# Mutating a nanobody against a beech Suppressor of forked protein

The starting design is a nanobody (VHH) of 118 residues with no reliably predicted position on its target, the Suppressor of forked domain-containing protein of Fagus sylvatica. The target sequence may cover just one domain.

Target: MAEDVPQNPTTSSAFDSNSDDEAQQKAELQTLETKLSSNPSNYDAHVQYIKLLRKMGELEKLRQAREAMSELFLLAPYMWQEWAKDEASLTTRSEAVDAIKKLYE

Starting design: QVQLVESGGGLVQAGGSLRLSCAASRSTSGFLRMGWYRQAPGKQRELVADIIMAFLPDYADSVKGRFTIARDNAKNTAYLQMNSLKPEDTAVYYCNAKYGRGGRLELWGQGTQVTVSS

Structure prediction before any mutation:
């Protein structure tokens, strides 16, 4: 299992769930966004971007990144399947939020 | 209610530059696309430029190399830098945003006039 951040002497990094992990993930995310800005056709960078966004729970960016990738590439079947599964979960939660907002308008 | 407010339009000589801004009244991080359309008298509204997220821009052929779109979600604003302006660029410029699943929901600004004199 990969170590998230080298830091103070700790017996195991598997128990480290602090802001250093989030900061490292955000820095990696920004690196991927820069790479994609420089080369929007970098397929592997798009795959890595989606994977990281999903891991971080960046659900709105994840949806946007999948929409963008589907416009640029022919997606493999597993990508469509994962997208559909995630959207079913997000749609249920999002529909409840949207319904509540509509009542208060 | 979410609103888009354009600014930066005006009168400019041919060859000049303008920078349009489009400020949203709420966070733009959920917008799939933001962009600019324009409508000249007697013509249909046409896409000028849009940007997916903050890093995937697209341009109408007539403005490529002259216009640059950028988006700053920290400021909830999109920008259109317009260089080497021509009289043909004279139009009302509208900010647009697309959001929701599949970009199915849409917002429009009120428009800002750009007039390029010879």
């Amino acid at each position: 299992m990969a170590e998230d951040v080298p830091q103070n002497p700790t017996t195991s990094s598997a128990f480290d769930s602090n802001s250093d992990d989030e900061a490292q993930q955000k820095a990696e995310l920004q690196t991927l966004e820069t790479k994609l800005s420089s080369n929007p056709s970098n397929y592997d960078a798009h795959v890595q971007y989606i994977k990281l966004l999903r891991k971080m729970g960046e659900l709105e960016k994840l949806r946007q990144a999948r929409e963008a990738m589907s416009e640029l590439f022919l997606l493999a079947p597993y990508m469509w399947q994962e997208w559909a599964k995630d959207e079913a979960s997000l749609t249920t939660r999002s529909e409840a939020v949207d319904a509540i907002k509509k009542l208060y308008e | 209610q979410v609103q888009l407010v354009e600014s930066g339009g005006g009168l400019v000589q041919a060859g000049g530059s303008l920078r349009l801004s489009c400020a949203a009244s709420r966070s733009t991080s959920g917008f799939l696309r933001m962009g600019w359309y324009r409508q000249a008298p007697g013509k249909q509204r046409e896409l000028v430029a849009d940007i997916i997220m903050a890093f995937l821009p697209d341009y109408a052929d007539s403005v490529k190399g002259r216009f640059t779109i950028a988006r700053d979600n920290a400021k909830n604003t999109a920008y259109l830098q317009m260089n080497s302006l021509k009289p043909e660029d004279t139009a009302v410029y509208y900010c647009n945003a697309k959001y929701g699943r599949g970009g199915r929901l849409e917002l429009w600004g009120q428009g800002t006039q750009v007039t390029v004199s010879s």

All structures and binding changes here are computed rather than measured, and reflect how a predictive model rates each variant's interface. Residues are numbered sequentially along each chain, without an antibody numbering scheme. Every mutation lies in one of the nanobody's binding loops, CDR1, CDR2 or CDR3.

## 1. Positions 55 and 56

The first design changes F to N at position 55 and L to I at position 56, and predicted binding is reduced. These CDR2 mutations replace an aromatic ring with a small polar amide and move the branch point of the neighboring side chain. Neither this design nor the start docks convincingly, so contacts cannot explain the loss. The start remains the best design so far.

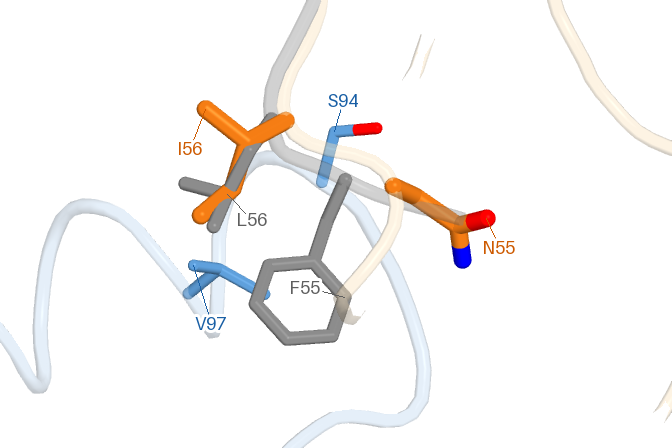
F to N at 55 and L to I at 56 near target S94 and V97, with the old binder laid onto the new pose, old side chains gray, new ones orange and target residues blue. Throughout, dashed lines are the polar contacts of just the one model drawn; the discussion ignores those that don't recur across predictions.

## 2. Positions 29 and 32

Changing S to N at position 29 and L to F at position 32 gives a large predicted gain. The nanobody now takes a definite position against a helical surface. In CDR1, F32 lies against target Q64, E67, A68 and E71, while N29 only grazes target R63.

A flat ring plausibly covers the small alanine and the carbon portions of its polar neighbors better than leucine can. The contacts point toward F32, but the mutations arrive together and share the credit. Both are carried forward.

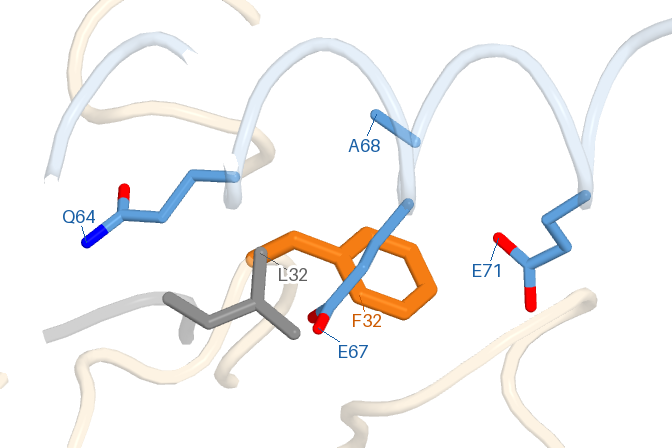
L to F at 32, with target Q64, E67, A68 and E71.

## 3. Positions 33 and 55

R to L at position 33 with F to E at position 55 is strongly disfavored by the calculation. In the best design so far, R33 in CDR1 forms a salt bridge with target E71. Binder F55 rests against target E33, L36 and Y49 and makes a backbone hydrogen bond to S37.

The mutant has no dependable pose. Leucine cannot pair with a charge, and the new glutamate would face hydrophobic side chains and an acidic one, so either mutation could be responsible. Neither is kept.

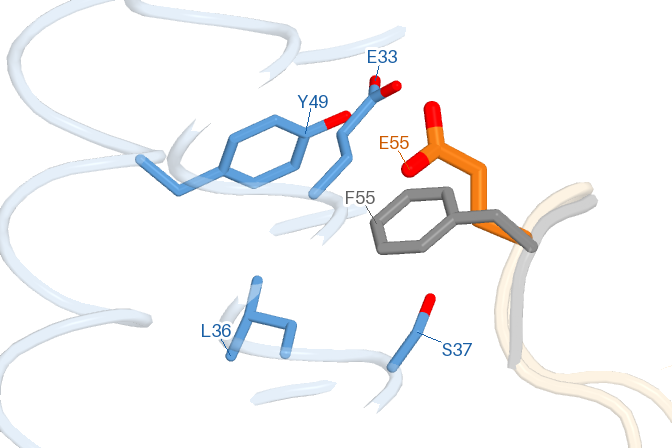
F to E at 55, laid onto the earlier design's pose, with target E33, L36, S37 and Y49.

## 4. Positions 32 and 99

With F to Y at position 32 and Y to G at position 99, predicted binding falls sharply. Binder F32 had covered the target helix around A68, while Y99 in CDR3 only brushed target E67. Now the nanobody's placement is uncertain. The added hydroxyl may fit poorly against the helix, or glycine may loosen CDR3. Both mutations are dropped.

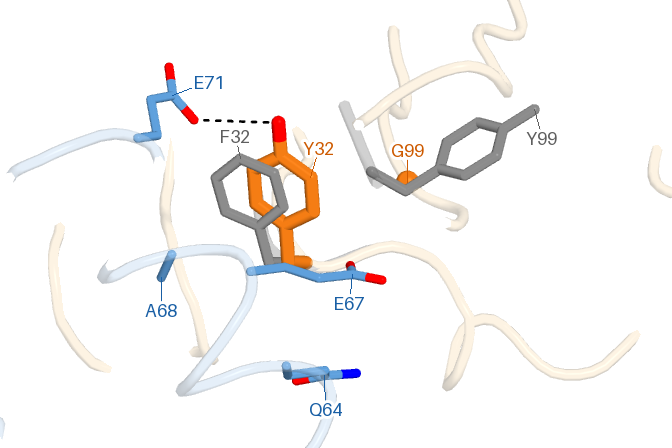
F to Y at 32 and Y to G at 99, with target Q64, E67, A68 and E71.

## 5. Positions 30 and 32

G to A at position 30 plus F to L at position 32 is predicted to be very harmful. Binder G30 had lightly touched target Q64 and E67, next to the F32 ring, and the mutant has no clear docking position. Restoring leucine brings back the start's uncertainty, which fits a role for the ring, although alanine could also disturb the shape of CDR1. Design 2 stays the best so far.

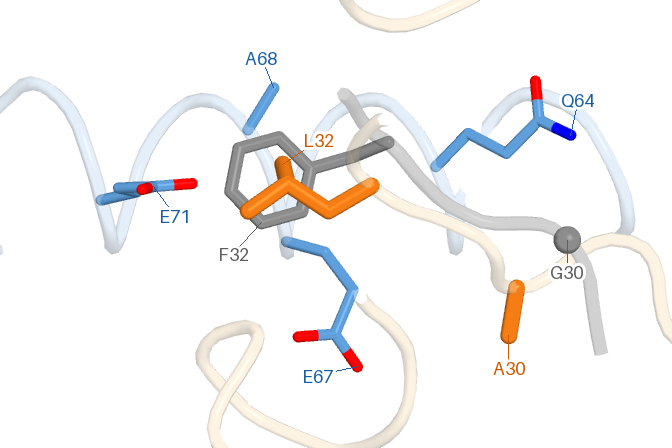
F to L at 32 and G to A at 30, with target Q64, E67, A68 and E71.

## 6. Positions 52 and 55

Changing I to L at position 52 and F to G at position 55 brings a large predicted loss. In CDR2, I52 had leaned on target L72, and F55 on target E33, L36 and Y49. No reliable pose remains. Glycine removes the whole ring and frees the backbone, making it the likelier cause, though this design alone cannot separate the two. The pair is discarded.

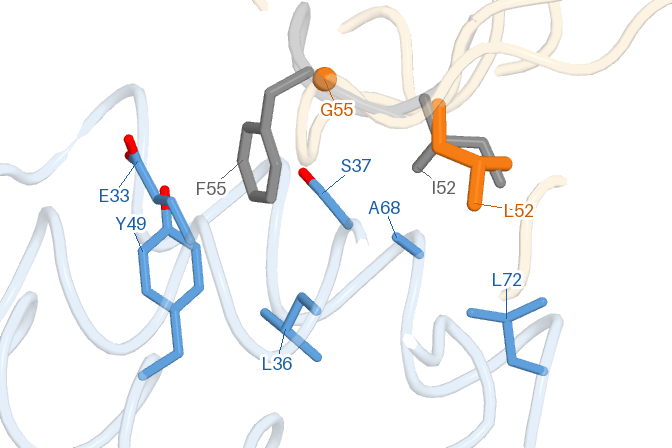
F to G at 55 and I to L at 52, laid onto the earlier design's pose, with target residues including L36, Y49, A68 and L72.

## 7. Position 52

With I to L at position 52 alone, predicted binding is improved. The side chain trades contact with target L72 for contact with A68, and binder L56 gains contact with target S37. Leucine is the same size as isoleucine but branches farther from the backbone, which may let CDR2 settle more comfortably.

L52 is carried forward. This design differs from design 6 only at position 55, so that predicted loss traces to the glycine.

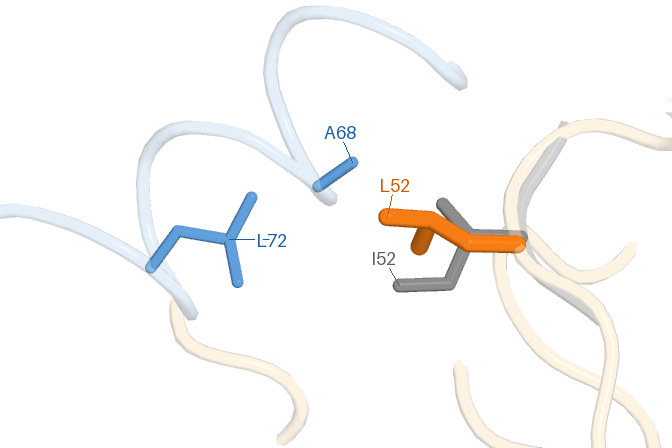
I to L at 52, with target A68 and L72.

## 8. Positions 52 and 103

L to I at position 52 together with G to N at position 103 greatly reduces predicted binding. Where L52 sat against target A68, I52 only skims A68 and E71. In CDR3, N103 makes a hydrogen bond to target E67, replacing glycine's faint contact with E71.

However, the nanobody shifts. Its L56 leaves target S37, its K98 loses a salt bridge to target E71, and its G100 loses a backbone hydrogen bond to target E67. The new bond apparently cannot repay these losses, and neither mutation is kept.

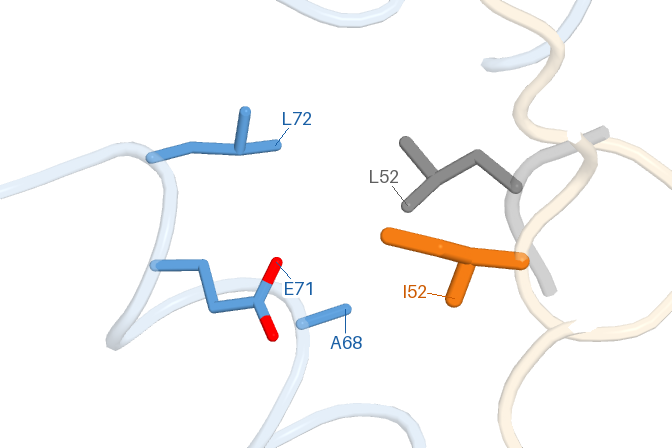
L to I at 52, with target A68, E71 and L72.

## 9. Position 52

L to F at position 52 is heavily disfavored by the calculation. The residue leaves target A68 and meets L36, S37 and P40 instead. Binder M53 loses target Y49, binder L56 loses target L36, and the K98 salt bridge to target E71 breaks. The ring is probably too bulky for leucine's place, so the interface rearranges. Leucine stays.

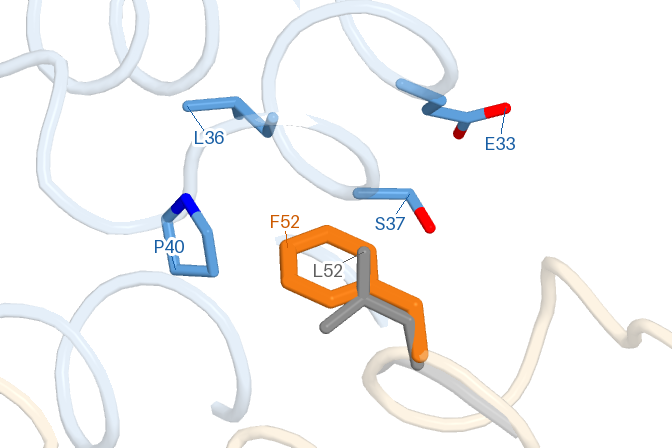
L to F at 52, with the old binder laid onto the new pose, beside target E33, L36, S37 and P40.

## 10. Position 103

Changing G to L at position 103 causes a large predicted loss. Glycine had only a glancing contact with target E71, and leucine finds no consistent partner. Meanwhile, binder F32, K98 and G100 lose their contacts with target A68, E71 and E67, respectively.

The same K98 and G100 bonds vanish in design 8, which has asparagine here. This suggests that glycine permits a CDR3 shape that positions its neighbors, even though it hardly meets the target itself. G103 is retained.

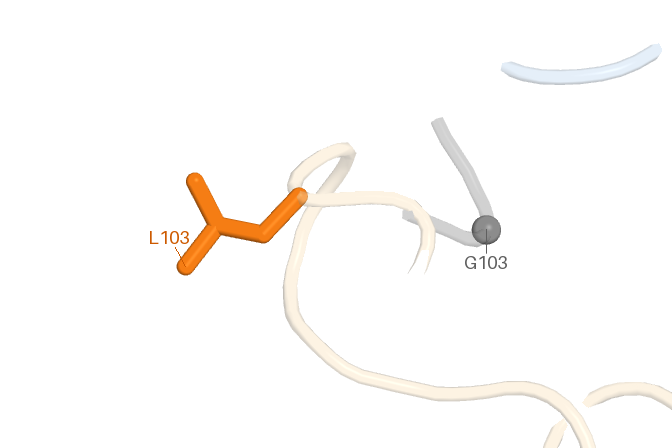
G to L at 103, with no target residue close enough to be drawn.

## 11. Positions 55 and 101

F to N at position 55 combined with R to Q at position 101 is predicted to be very harmful. Binder R101, in CDR3, had lain against target W80 and W83, and F55 against the patch around target L36 and Y49. The mutant cannot be placed with confidence. A small amide is probably a poor substitute for the ring, though glutamine's share is unknown. Design 7 remains the best so far.

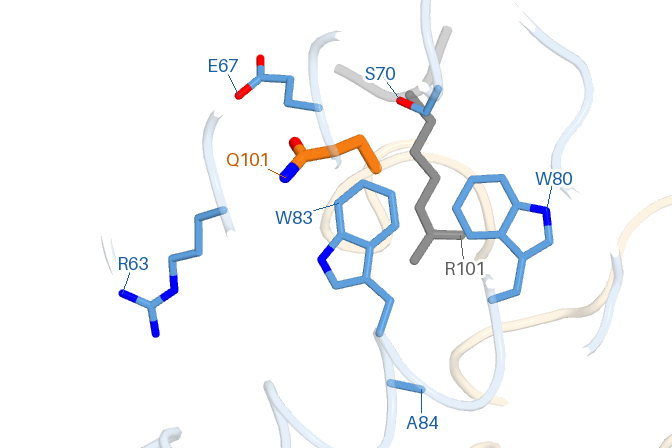
R to Q at 101, with target R63, E67, S70, W80, W83 and A84.

## 12. Positions 33 and 100

After R to K at position 33 and G to L at position 100, predicted binding is much reduced. Locally, little looks amiss: K33 keeps the salt bridge to target E71, and L100 keeps the backbone hydrogen bond to target E67 while also pressing against it. Binder L56 even gains contact with target P40, and binder N73 a hydrogen bond to target Q64.

But binder K98 loses its salt bridge, and R101 leaves the target tryptophans to sit near target R63, another positive charge. This disturbance of CDR3 probably outweighs the additions. Both mutations are dropped.

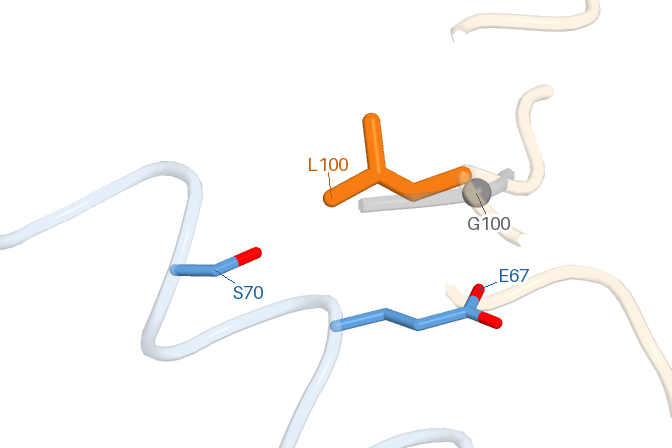
G to L at 100, with target E67 and S70.

## 13. Positions 55 and 99

F to M at position 55 with Y to N at position 99 yields another large predicted loss. Binder F55 had sat against target E33, L36 and Y49, with Y99 just reaching target E67, and now no convincing pose emerges. Methionine is hydrophobic but flexible, so the patch may prefer a rigid ring. Alternatively, Y99 may support its own loop. Neither mutation is carried forward.

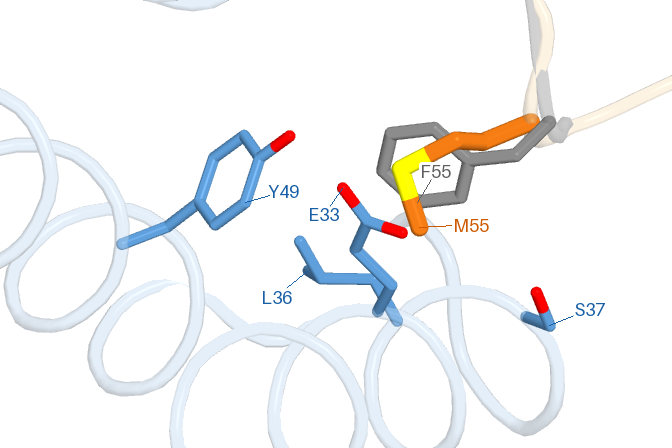
F to M at 55, laid onto the earlier design's pose, with target E33, L36, S37 and Y49.

## 14. Positions 56 and 101

L to I at position 56 with R to T at position 101 is favored by the calculation. I56 keeps contact with target L36 and exchanges S37 for P40, a nonpolar ring suited to a hydrophobic partner. T101 rests on target W80 and W83, as arginine did.

Threonine may do that job with less flexibility and without a positive charge in the neighborhood of target R63. Neither mutation is tested alone, so the credit cannot be divided. Both join the best design so far.

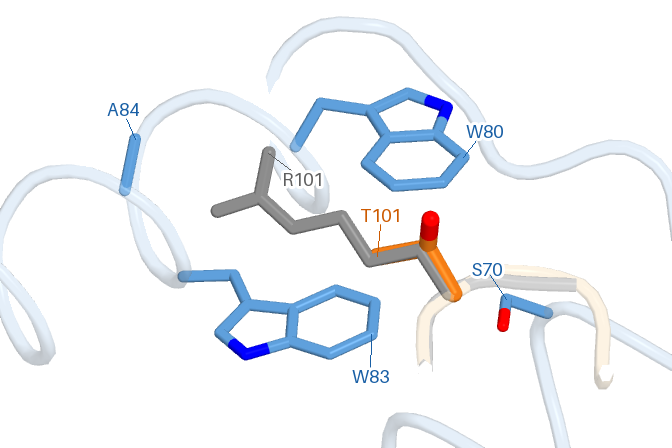
R to T at 101, with target S70, W80, W83 and A84.

## 15. Position 105

L to E at position 105 leaves predicted binding essentially unchanged. Neither side chain makes lasting contact with the target, which probably explains why this CDR3 position tolerates a new charge. With no clear advantage, the mutation is not kept.

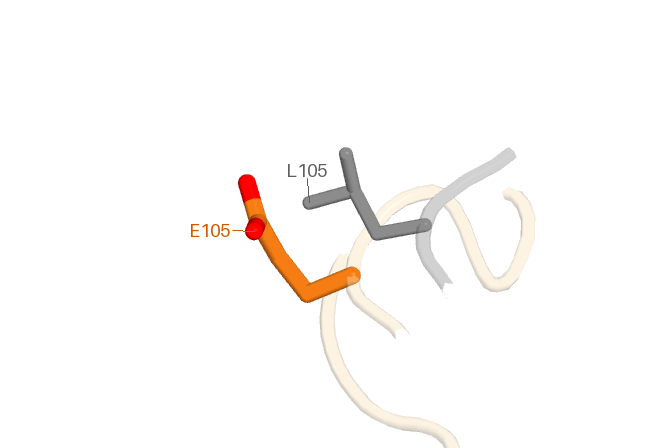
L to E at 105, with no target residue near enough to be drawn.

## 16. Positions 98 and 102

Changing K to Y at position 98 and G to A at position 102 sharply reduces predicted binding. In CDR3, K98 had formed a salt bridge with target E71, and G102 a backbone hydrogen bond with target S70. The mutant has no settled pose. Tyrosine lacks the positive charge, and alanine may restrict the backbone shape needed to reach S70. Both are discarded.

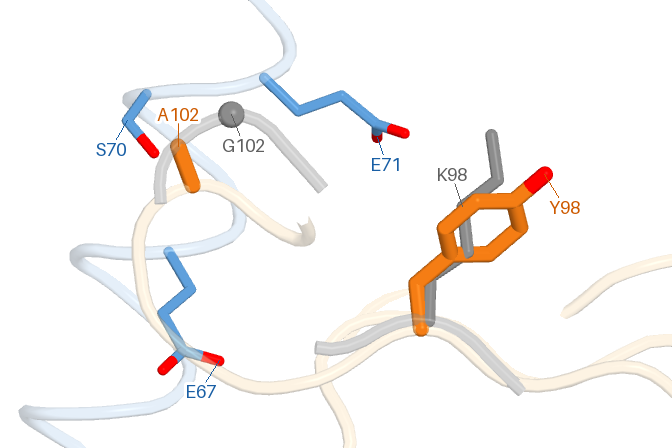
G to A at 102 and K to Y at 98, laid onto the earlier design's pose, with target E67, S70 and E71.

## 17. Positions 30 and 33

G to Q at position 30 plus R to N at position 33 is strongly disfavored by the calculation. Binder G30 had grazed target Q64 while R33 paired with target E71, and the docking is now unresolved. Short, neutral asparagine cannot supply that salt bridge, and glutamine may crowd CDR1. Neither mutation is kept.

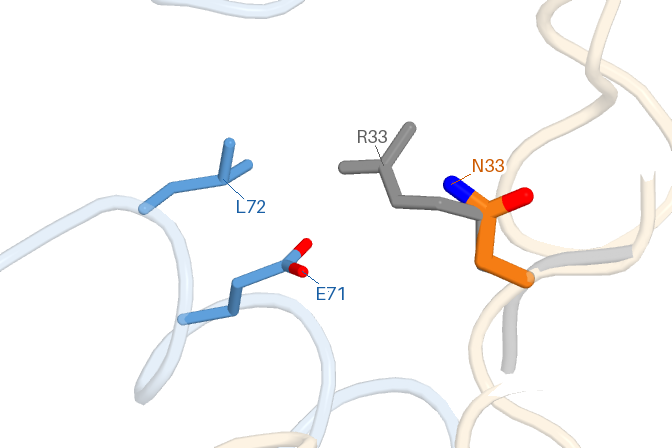
R to N at 33, laid onto the earlier design's pose, with target E71 and L72.

## What this target wants from a binder

Design 14 is the best overall, with a confidently modelled interface and a large predicted gain over the start. It carries S to N at position 29, L to F at 32, I to L at 52, L to I at 56 and R to T at 101.

Final design: QVQLVESGGGLVQAGGSLRLSCAASRSTNGFFRMGWYRQAPGKQRELVADILMAFIPDYADSVKGRFTIARDNAKNTAYLQMNSLKPEDTAVYYCNAKYGTGGRLELWGQGTQVTVSS

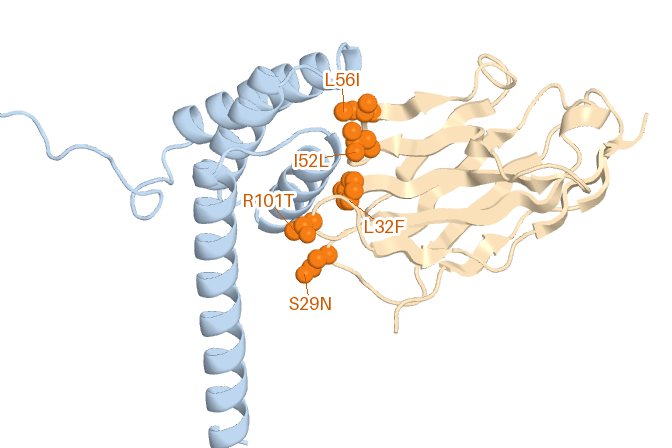
The whole final complex, with the target pale blue, the binder pale orange and side chains that differ from the start as orange spheres.

The predictions favor phenylalanine at binder position 32, against the target helix from Q64 to E71, and at 55, against target E33, L36 and Y49. Around these rings they favor medium-sized hydrophobic side chains: L52 on target A68, M53 on target Y49, Q64, A65 and A68, and I56 on target L36 and P40. Compact, neutral T101 suits target W80 and W83.

The favored designs also keep positive charges at binder positions 33 and 98 to pair with target E71. They retain glycine at 100 and 102, with backbone hydrogen bonds to target E67 and S70, and at 103, where it appears to preserve the loop's shape.

The predictions argue most directly against phenylalanine at 52, glycine at 55 and leucine at 103. They also disfavor designs that otherwise replace either ring, remove either positive charge, or alter G30, Y99 or the CDR3 glycines, although that evidence comes from paired mutations. A new contact tends to be disfavored when it displaces those already in place.